Side-chain substitutions in a nanobody against alkaline shock protein 23

Target, alkaline shock protein 23 from Clostridia: MSENKIAGGQIEIADEVIGVIAVTSALEVEGVSGNVSKALTEFFGKKGQTRCVKVAKDENEVVLDMDIIVNFGTKVQTVAEEVQKKVKSAVETMTGLQVPVVNVCVSGIVKEKAVKVQEEE

Starting nanobody, numbered sequentially rather than by an antibody scheme: QLQLVESGGGLVQAGGSMRLSCAASGSVRYYDMGWHRQAPGKQRELVAAILFKKITYDDSVKGRFTISRDNTKNTVYLQMNSLKVEDTAVYYCARLSIRDNGPDYWGQGTQVTVSS

Co-folded model of the target and the binder:
């Protein structure tokens, strides 16, 4: 619904909000690297810098281009497809916009080390 | 497997105009599409890009070039006006990616030659 007529006003959802939903949802997919905290702060970053999500809207449609890093040993195609599904569902559910396309680029693979208990000493 | 085929290039006098077309074998409506050019001995460079209402131009072509698309024909256009000799290059249509290391798909290119 691109228009809300109840109070005669209109509702607009900022690209930044859509981007946050998309990144947060992608991070919930098993196999996506959790090393993306810097990427959340850069998804509308400086000119010429790589961004983890690009958002474009036209009326009630949204296209998302996402760059993810996956953990070594995962099925890369499967992870990318799950990101597409999860992100599409989350954005559509939370915003009411239609997401016909989620493009996913897997730009890296990392070997996550076992979580070490940090001891003071 | 997206295929991109450029057309419309050729020889034109400086100050002239030319329109390039990029026919896609599938829908390009939801994809970031761009025109690149490569002059002899130079690196390939982005000239213009379009996704929905978001349009980007290289500074060297702003005000002279216009990118557009016709989604019913799966075609992207580059209208080039006030052409200069330095616009001489092979022009490539591409589907862009978020990564900095290049587009996902390229066309074969079309030569544009601007004579003085």
């Amino acid at each position: 619904m691109s228009e809300n007529k109840i109070a005669g006003g209109q509702i607009e959802i900022a690209d930044e909000v859509i981007g946050v939903i998309a990144v947060t949802s992608a991070l919930e997919v098993e196999g996506v690297s959790g090393n993306v905290s810097k990427a959340l702060t850069e998804f509308f970053g400086k000119k010429g810098q790589t961004r983890c999500v690009k958002v474009a809207k036209d009326e009630n449609e949204v296209v998302l281009d996402m760059d993810i890093i996956v953990n070594f040993g995962t099925k890369v195609q499967t992870v990318a497809e799950e990101v597409q599904k999860k992100v599409k569902s989350a954005v559509e559910t939370m915003t009411g916009l239609q997401v016909p396309v989620v493009n996913v680029c897997v730009s890296g693979i990392v070997k996550e080390k076992a979580v070490k208990v940090q001891e003071e000493e | 497997q997206l295929q991109l085929v450029e057309s419309g290039g050729g020889l034109v006098q400086a100050g002239g105009s030319m329109r390039l077309s990029c026919a896609a074998s599938g829908s390009v409506r939801y994809y970031d599409m761009g025109w690149h050019r490569q002059a002899p001995g130079k690196q390939r460079e982005l000239v213009a890009a379009i996704l929905f209402k978001k349009i980007t131009y290289d500074d060297s072509v702003k005000g002279r070039f216009t990118i557009s698309r016709d989604n019913t024909k799966n075609t992207v256009y580059l209208q080039m006006n006030s052409l200069k000799v330095e616009d001489t290059a092979v022009y490539y249509c591409a589907r862009l990616s978020i990564r900095d290391n290049g587009p996902d798909y390229w066309g074969q290119g079309t030569q544009v030659t601007v004579s003085s």

All structures and binding outcomes below were predicted computationally, and none was measured.

Design 1. The starting nanobody, the initial reference, received Asp32 to Trp (CDR1), Lys54 to Met (CDR2) and Arg99 to Lys (CDR3). Asp32 had formed a salt bridge with target Lys54 while lying near the like-charged Asp65. Binder Lys54 had paired with target Asp15 and hydrogen-bonded to the Val55 backbone, and Arg99 had rested against target Cys105 and Ser107. On assessment, the variant was predicted to underperform the reference. It could not be placed confidently on the target, perhaps because polar anchors had been removed.

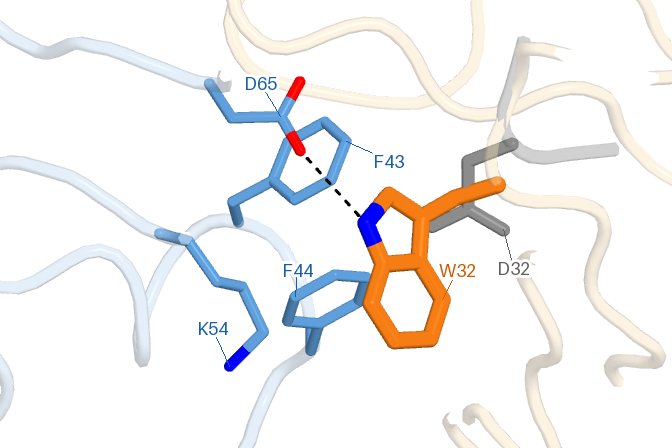
Binder Asp32 to Trp near target Phe43, Phe44, Lys54 and Asp65, with the old side chain gray, the new one orange and target residues blue. Here and below, any dashes link polar atoms that lie close in one sampled model; the text follows the consensus of the predictions, so the two can differ.

Design 2. Binder Asp100 to His altered a CDR3 residue that had hydrogen-bonded to target Thr50. The predicted outcome was a gain of affinity, and this design became the reference. His100 only grazed target Lys54, while binder Ile98 left target Arg51, Cys52 and Asp67 and reached Asn103. These contacts did not clearly explain the gain, although shedding a negative charge may have suited a loop lying against an acidic strand.

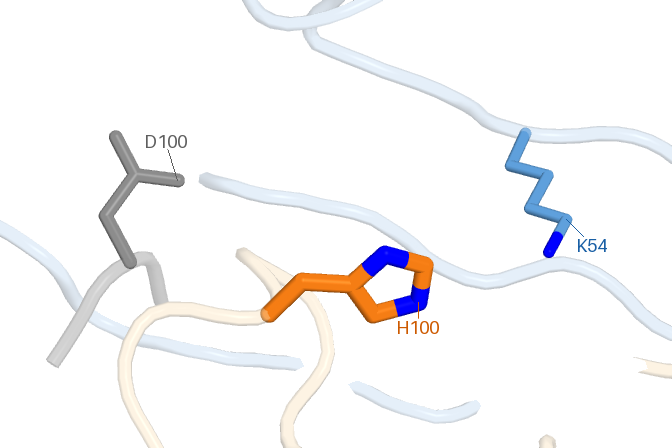
Binder Asp100 to His beside target Lys54, with the earlier binder laid onto the new pose.

Design 3. Binder Arg29 to Gln (CDR1) was combined with Ile98 to Met and Asp104 to Ile (both CDR3). Arg29 had formed salt bridges with target Asp58 and Glu61, and Ile98 had contacted target Asp65, Asn103, Val104 and Cys105; Asp104 had no consistent partner. With these substitutions made, the reference was expected to remain much the better binder. No reliable pose emerged. Loss of the Arg29 charge was a plausible cause, but it was not tested alone.

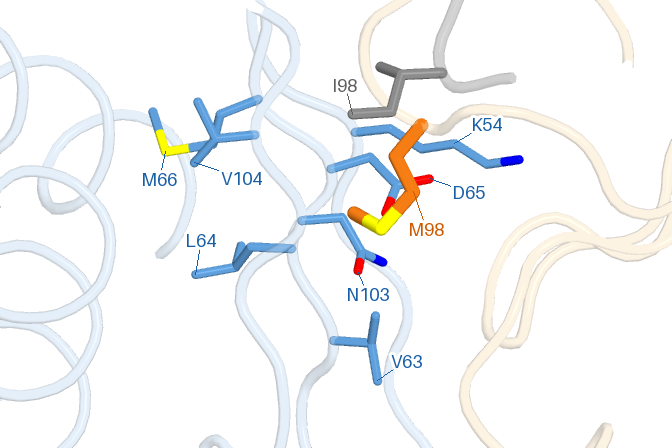
Binder Ile98 to Met, laid onto the earlier pose, near target Lys54, Val63, Asp65 and Asn103.

Design 4. Binder Phe52 to Gly changed a CDR2 residue that had lain across target Ala56, Lys57, Asp58, Glu61 and Val63. Computed affinity decreased sharply relative to the reference, and the binding mode became uncertain. The ring probably supplied important packing over the small nonpolar side chains of target Ala56 and Val63, which glycine could not cover.

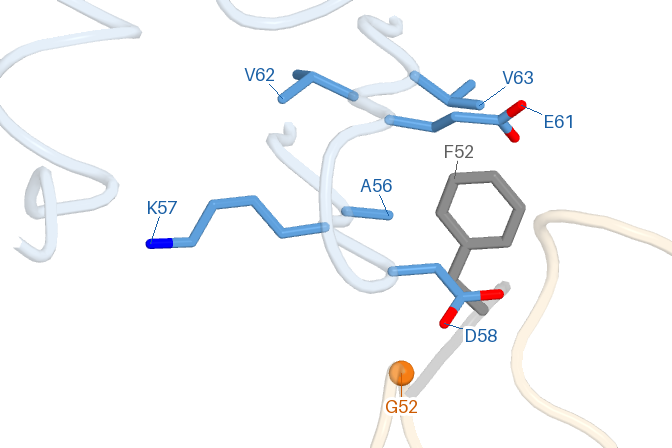
Binder Phe52 to Gly with target Ala56 through Asp58 and Glu61 through Val63.

Design 5. Binder Tyr30 to Lys replaced a CDR1 residue that had hydrogen-bonded to target Glu61 and packed against it, Val63, Pro100 and Val101. The variant was modelled as a far weaker binder than the reference and had no well-defined pose. Lysine could in principle pair with the glutamate, but a flexible, charged chain was presumably a poor cover for this largely hydrophobic patch.

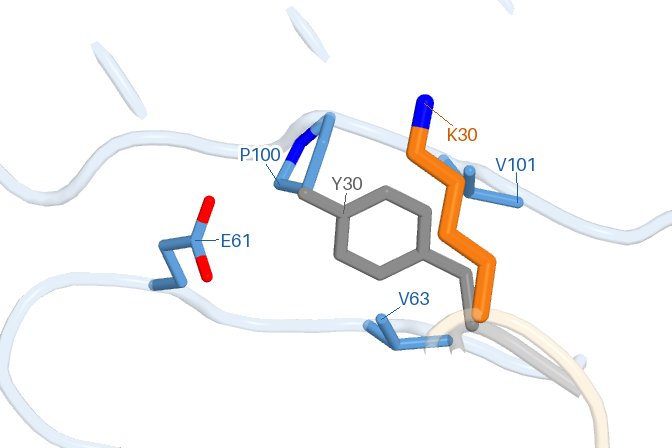
Binder Tyr30 to Lys, laid onto the earlier pose, with target Glu61, Val63, Pro100 and Val101.

Design 6. The binder received Asp32 to Lys, Ile98 to Met and His100 to Ser. Asp32 had paired with target Lys54 close to Asp65, Ile98 had touched target Asp65 and Asn103 through Cys105, and His100 had brushed target Lys54. In the prediction, the variant appeared to bind much more strongly than the reference, which it replaced. The pose shifted: Met98 lay against target Lys54, Val55, Ala56, Val63 and Asp65, with a backbone hydrogen bond to Asp65, while Lys32 and Ser100 had no lasting partners. Binder Tyr31, Lys53 and Arg99 gained contacts with target Val101, Glu59 and Lys54, respectively, whereas binder Lys54 disengaged and Phe52 left target Glu61. Relief of repulsion at target Asp65 and the methionine's fit may both have helped, but neither was isolated, and Met98 had also been present in design 3.

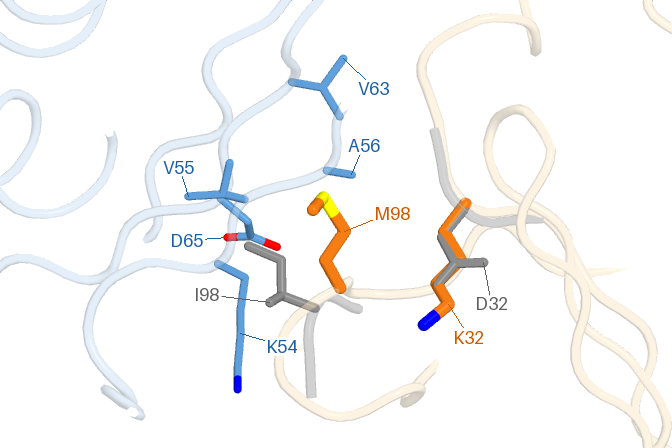
Binder Ile98 to Met and Asp32 to Lys near target Lys54 through Ala56, Val63 and Asp65, with the earlier binder laid onto the new pose.

Design 7. Binder Leu51 to Phe (CDR2) accompanied Met98 to Phe and Arg99 to Asp. Leu51 had touched target Ala56, and Met98 had spanned the strands carrying Ala56 and Asp65. Arg99 had contacted target Lys54 and Cys105 and formed salt bridges with Asp65 and Asp67. When assessed, the variant fell far below the reference in predicted binding. Phe51 additionally reached target Val63, but Phe98 lacked the backbone hydrogen bond, Asp99 made only glancing contact, and binder Lys53 parted from target Glu59. A carboxylate was probably ill suited to the target's aspartates.

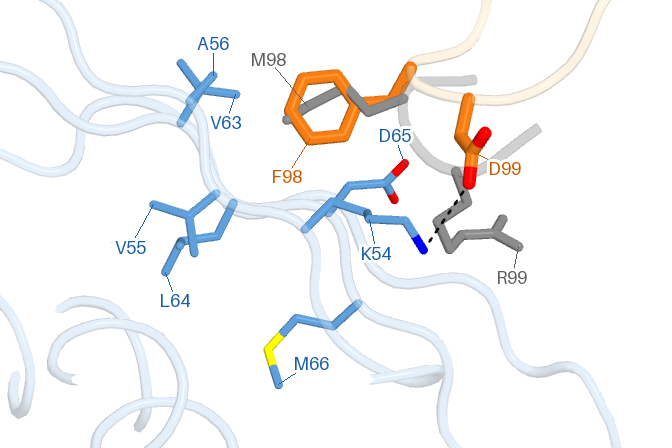
Binder Met98 to Phe and Arg99 to Asp with target Lys54 through Ala56 and Val63 through Met66.

Design 8. The binder substitutions were Tyr30 to Phe, Leu51 to Tyr and Lys53 to Glu (CDR2). Tyr30 had hydrogen-bonded to target Glu61, Leu51 had met target Ala56, and Lys53 had formed salt bridges with target Asp58 and Glu59. A large loss of affinity was predicted, with no dependable pose. Charge reversal opposite the acidic residues was a likely contributor, although the missing hydroxyl at position 30 or added bulk at 51 could also have mattered.

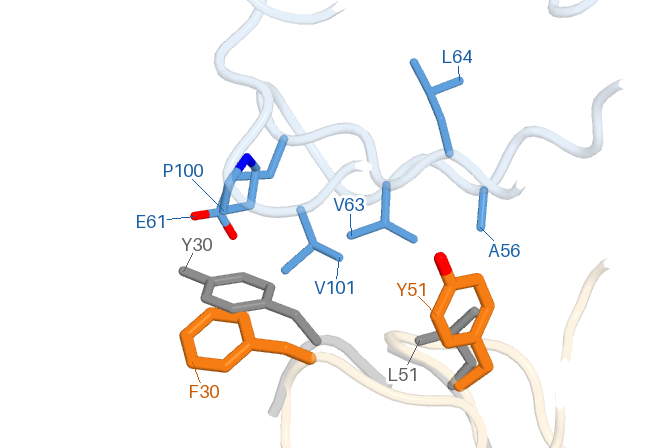
Binder Tyr30 to Phe and Leu51 to Tyr, laid onto the earlier pose, near target Ala56, Glu61, Val63 and Val101.

Design 9. Binder Tyr31 to Trp (CDR1), Lys53 to His and Arg99 to Ala were made together. Tyr31 had touched target Val101, Lys53 had paired with target Asp58 and Glu59, and Arg99 with target Asp65 and Asp67. With these in place, the reference was predicted to be the better binder by a wide margin. Trp31 contacted target Val101 and Asn103, His53 hydrogen-bonded to target Asp58, and Ala99 scarcely reached the surface. The lost salt bridges and packing probably outweighed anything the larger ring added.

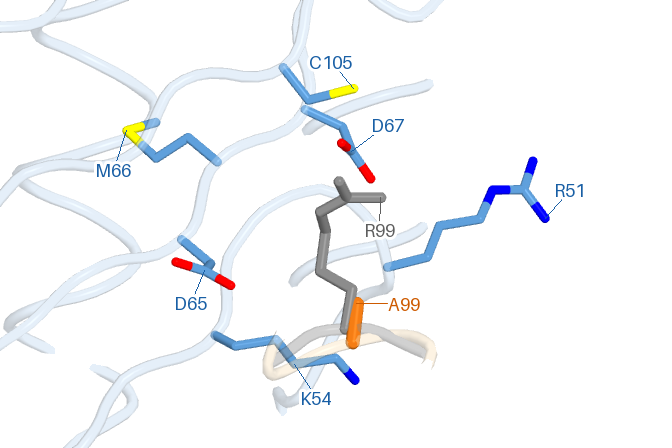
Binder Arg99 to Ala near target Lys54, Asp65, Asp67 and Cys105.

Design 10. The binder received Leu51 to Glu, Lys53 to Asn and Met98 to Phe. Leu51 and Met98 had shared target Ala56, Met98 had also hydrogen-bonded to target Asp65, and Lys53 had engaged target Asp58 and Glu59. Modelled affinity dropped steeply from that of the reference. Glu51 paired with target Lys54 but lay near Asp65, Asn53 had no stable contact, and Phe98 sat on target Asp65 and Asn103 through Cys105. Binder Arg29 gained a salt bridge to target Asp58, while Arg99 lost its hold on target Lys54 and Asp65. The new ion pairs apparently did not compensate for those lost or for the rearranged CDR3 contacts.

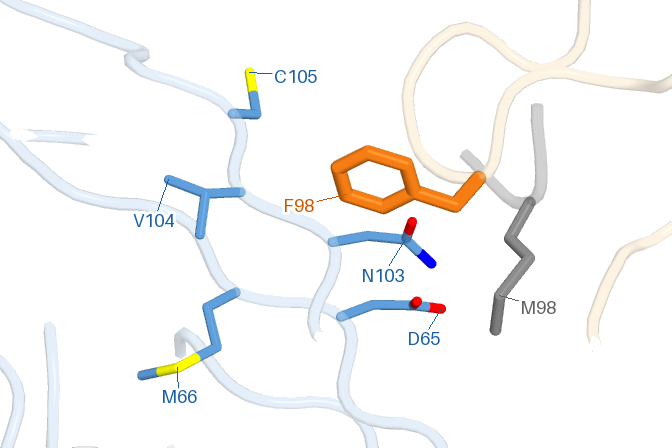
Binder Met98 to Phe near target Asp65, Met66 and Asn103 through Cys105, with the earlier binder laid onto the new pose.

Design 11. Binder Arg29 to Lys exchanged a residue that had formed a salt bridge with target Glu61. The variant was about equal to the reference in predicted binding and was not carried forward. Lys29 kept the bridge, suggesting that either cation could serve here. Binder Lys53 lost its pairing with target Glu59 at no evident cost.

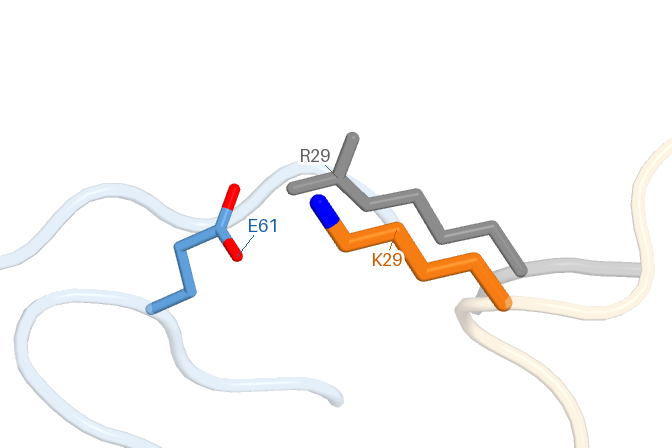
Binder Arg29 to Lys opposite target Glu61.

Design 12. Binder Tyr30 to His was joined by Lys32 to Arg and Lys54 to Arg. Only Tyr30 had consistently touched the target, at Glu61, Val63, Pro100 and Val101. The model suggested that the variant bound much less strongly than the reference. Yet His30 kept the same partners and the hydrogen bond, Arg32 remained unengaged, and Arg54 reached target Ala56. The contacts did not account for the loss.

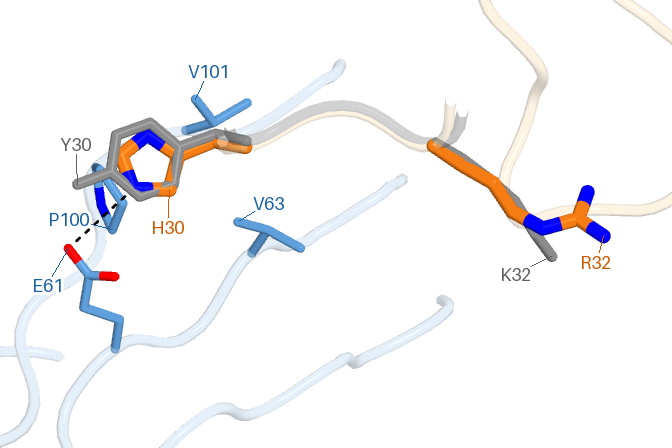
Binder Tyr30 to His and Lys32 to Arg with target Glu61, Val63, Pro100 and Val101.

Design 13. The binder's CDR3 received Met98 to Ile, Ser100 to Asp and Asn101 to Gly. Met98 had covered target Lys54 through Ala56, Val63 and Asp65; the other residues had no regular partners. Assessment placed the variant well below the reference in computed affinity. Ile98 retained only target Asp65, including the backbone hydrogen bond, and binder Lys53 and Arg99 lost their bridges to target Glu59 and Asp65, respectively. The shorter, branched isoleucine may have been unable to span both strands, and the added negative charge may have compounded this.

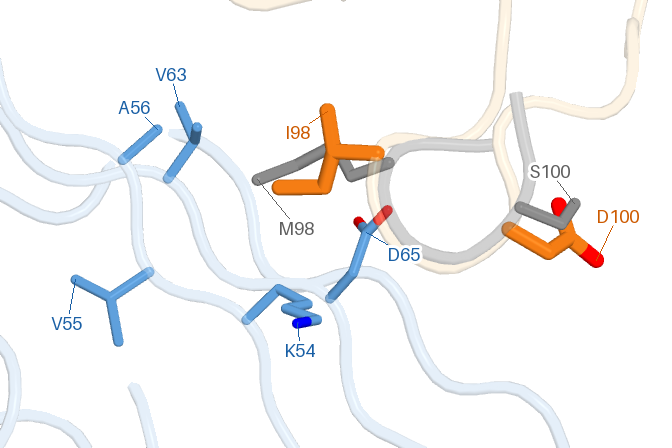
Binder Met98 to Ile and Ser100 to Asp with target Lys54 through Ala56, Val63 and Asp65.

Design 14. Binder Tyr30 to Gly removed the side chain that had contacted target Glu61, Val63, Pro100 and Val101. The predicted outcome was a marked loss of affinity, and no convincing pose was found. Together with design 5, this implied that the tyrosine's packing, its hydrogen bond or both anchored CDR1.

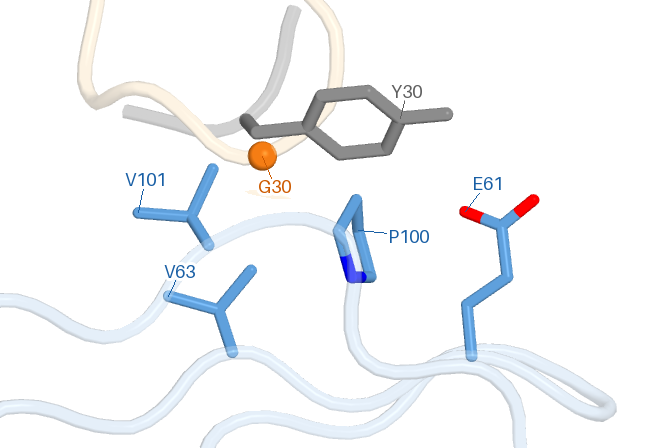
Binder Tyr30 to Gly facing target Glu61, Val63, Pro100 and Val101.

Design 15. Binder Lys32 to Pro changed a CDR1 residue without persistent target contact. Once the substitution was made, the reference was expected to be by far the stronger binder. Pro32 was likewise unengaged, but binder Lys53, Met98 and Arg99 lost contacts with target Glu59, Ala56 and Lys54, respectively. Proline restricts the backbone and lacks an amide hydrogen, so it may have disturbed the neighbouring loops indirectly.

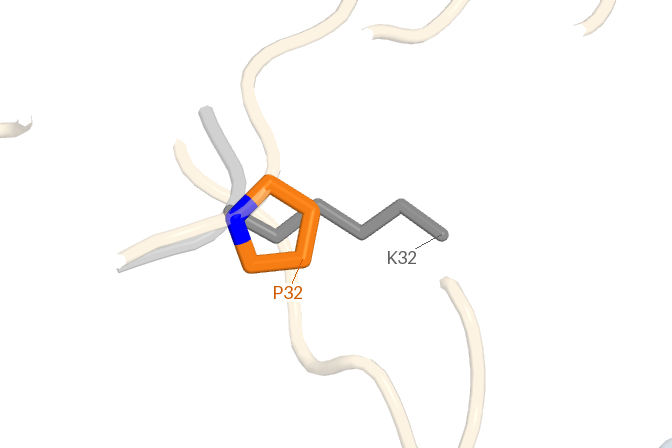
Binder Lys32 to Pro, with no target residue close enough to be drawn.

Design 16. The binder received Lys32 to Leu, Arg99 to Leu and Asp104 to Ile. Arg99 had formed salt bridges with target Asp65 and Asp67 and touched target Lys54 and Cys105; the others had no consistent contacts. Predicted affinity increased, and this design became the reference. Leu99 packed against target Val53, Lys54, Asp65, Met66 and Asp67, while Leu32 and Ile104 remained unengaged. Binder Arg95 gained a hydrogen bond to target Asn103, Met98 reached target Leu64, and Tyr31 left target Val101. Nonpolar packing across the strands may have replaced the salt bridges, although indirect effects of the other substitutions could not be excluded.

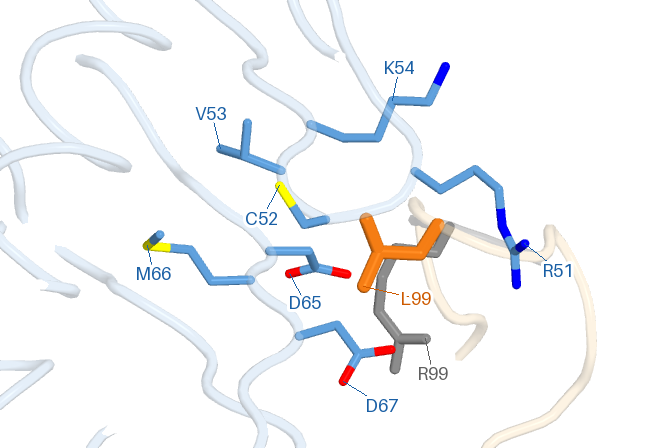
Binder Arg99 to Leu with target Arg51 through Lys54 and Asp65 through Asp67.

Design 17. Binder Arg29 to His, Met98 to Phe and Leu99 to Ser were combined. Arg29 had paired with target Glu61, while Met98 and Leu99 together had covered target Val53, Lys54, Ala56 and Val63 through Asp67. From the prediction, the variant seemed to bind far more weakly than the reference, and its position was unresolved. Mostly neutral histidine, rigid phenylalanine and small, polar serine could each have undermined the contacts at their sites.

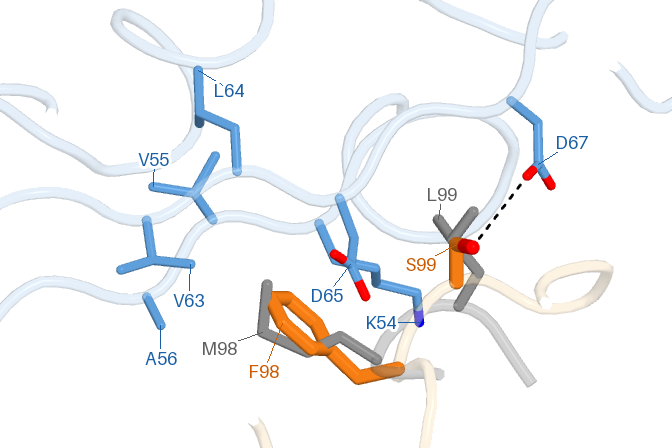
Binder Met98 to Phe and Leu99 to Ser near target Lys54, Ala56, Val63, Asp65 and Asp67.

Design 18. Binder Phe52 to Asp replaced the ring that had rested on target Ala56, Lys57, Asp58 and Val63. The variant appeared much weaker than the reference in modelled binding and adopted no clear pose. As with glycine, the ring's packing was presumably lost, and repulsion from target Asp58 may have added to the penalty.

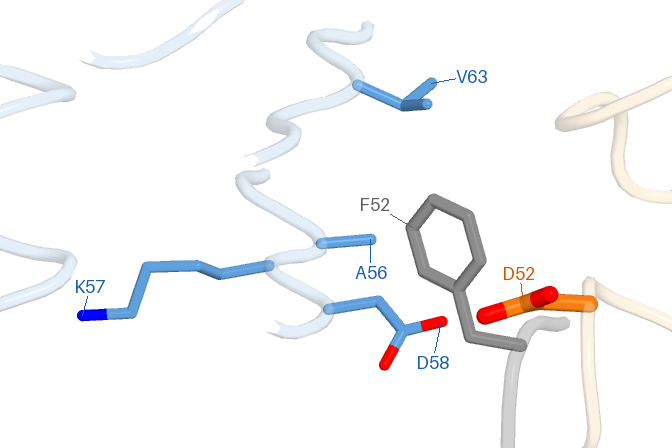
Binder Phe52 to Asp with target Ala56, Lys57, Asp58 and Val63.

Design 16 was the best overall, with a confidently modelled interface and much stronger predicted binding than the starting nanobody. Its net substitutions were Asp32 to Leu, Ile98 to Met, Arg99 to Leu, Asp100 to Ser and Asp104 to Ile.

Final sequence: QLQLVESGGGLVQAGGSMRLSCAASGSVRYYLMGWHRQAPGKQRELVAAILFKKITYDDSVKGRFTISRDNTKNTVYLQMNSLKVEDTAVYYCARLSMLSNGPIYWGQGTQVTVSS

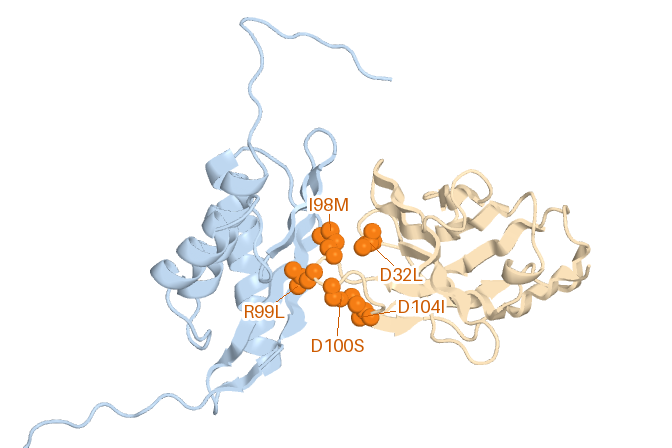
The whole final complex, with the target pale blue, the binder pale orange and side chains that differ from the start as orange spheres.

The predictions favored a binder that covered the target's strands with aromatic and aliphatic side chains and met the adjoining acidic residues with cations. Single substitutions gave the clearest support to binder Tyr30, which lay on target Val63, Pro100 and Val101 and hydrogen-bonded to Glu61, and to binder Phe52, which lay over target Ala56 and Val63. Arginine or lysine served at binder position 29, opposite target Glu61. Combined substitutions pointed less directly to binder Leu51 on target Ala56, binder Lys53 beside target Asp58, and a flexible Met98 followed by Leu99 across the strands bearing target Lys54 and Asp65.

The predictions disfavored removing the rings at binder positions 30 and 52 and placing proline at 32, even though that site lacked steady target contact. Designs that introduced phenylalanine at 98, small side chains at 99, or acidic residues at 51, 52, 53, 99 or 100 also lost predicted affinity, although most of these substitutions were examined only in combination.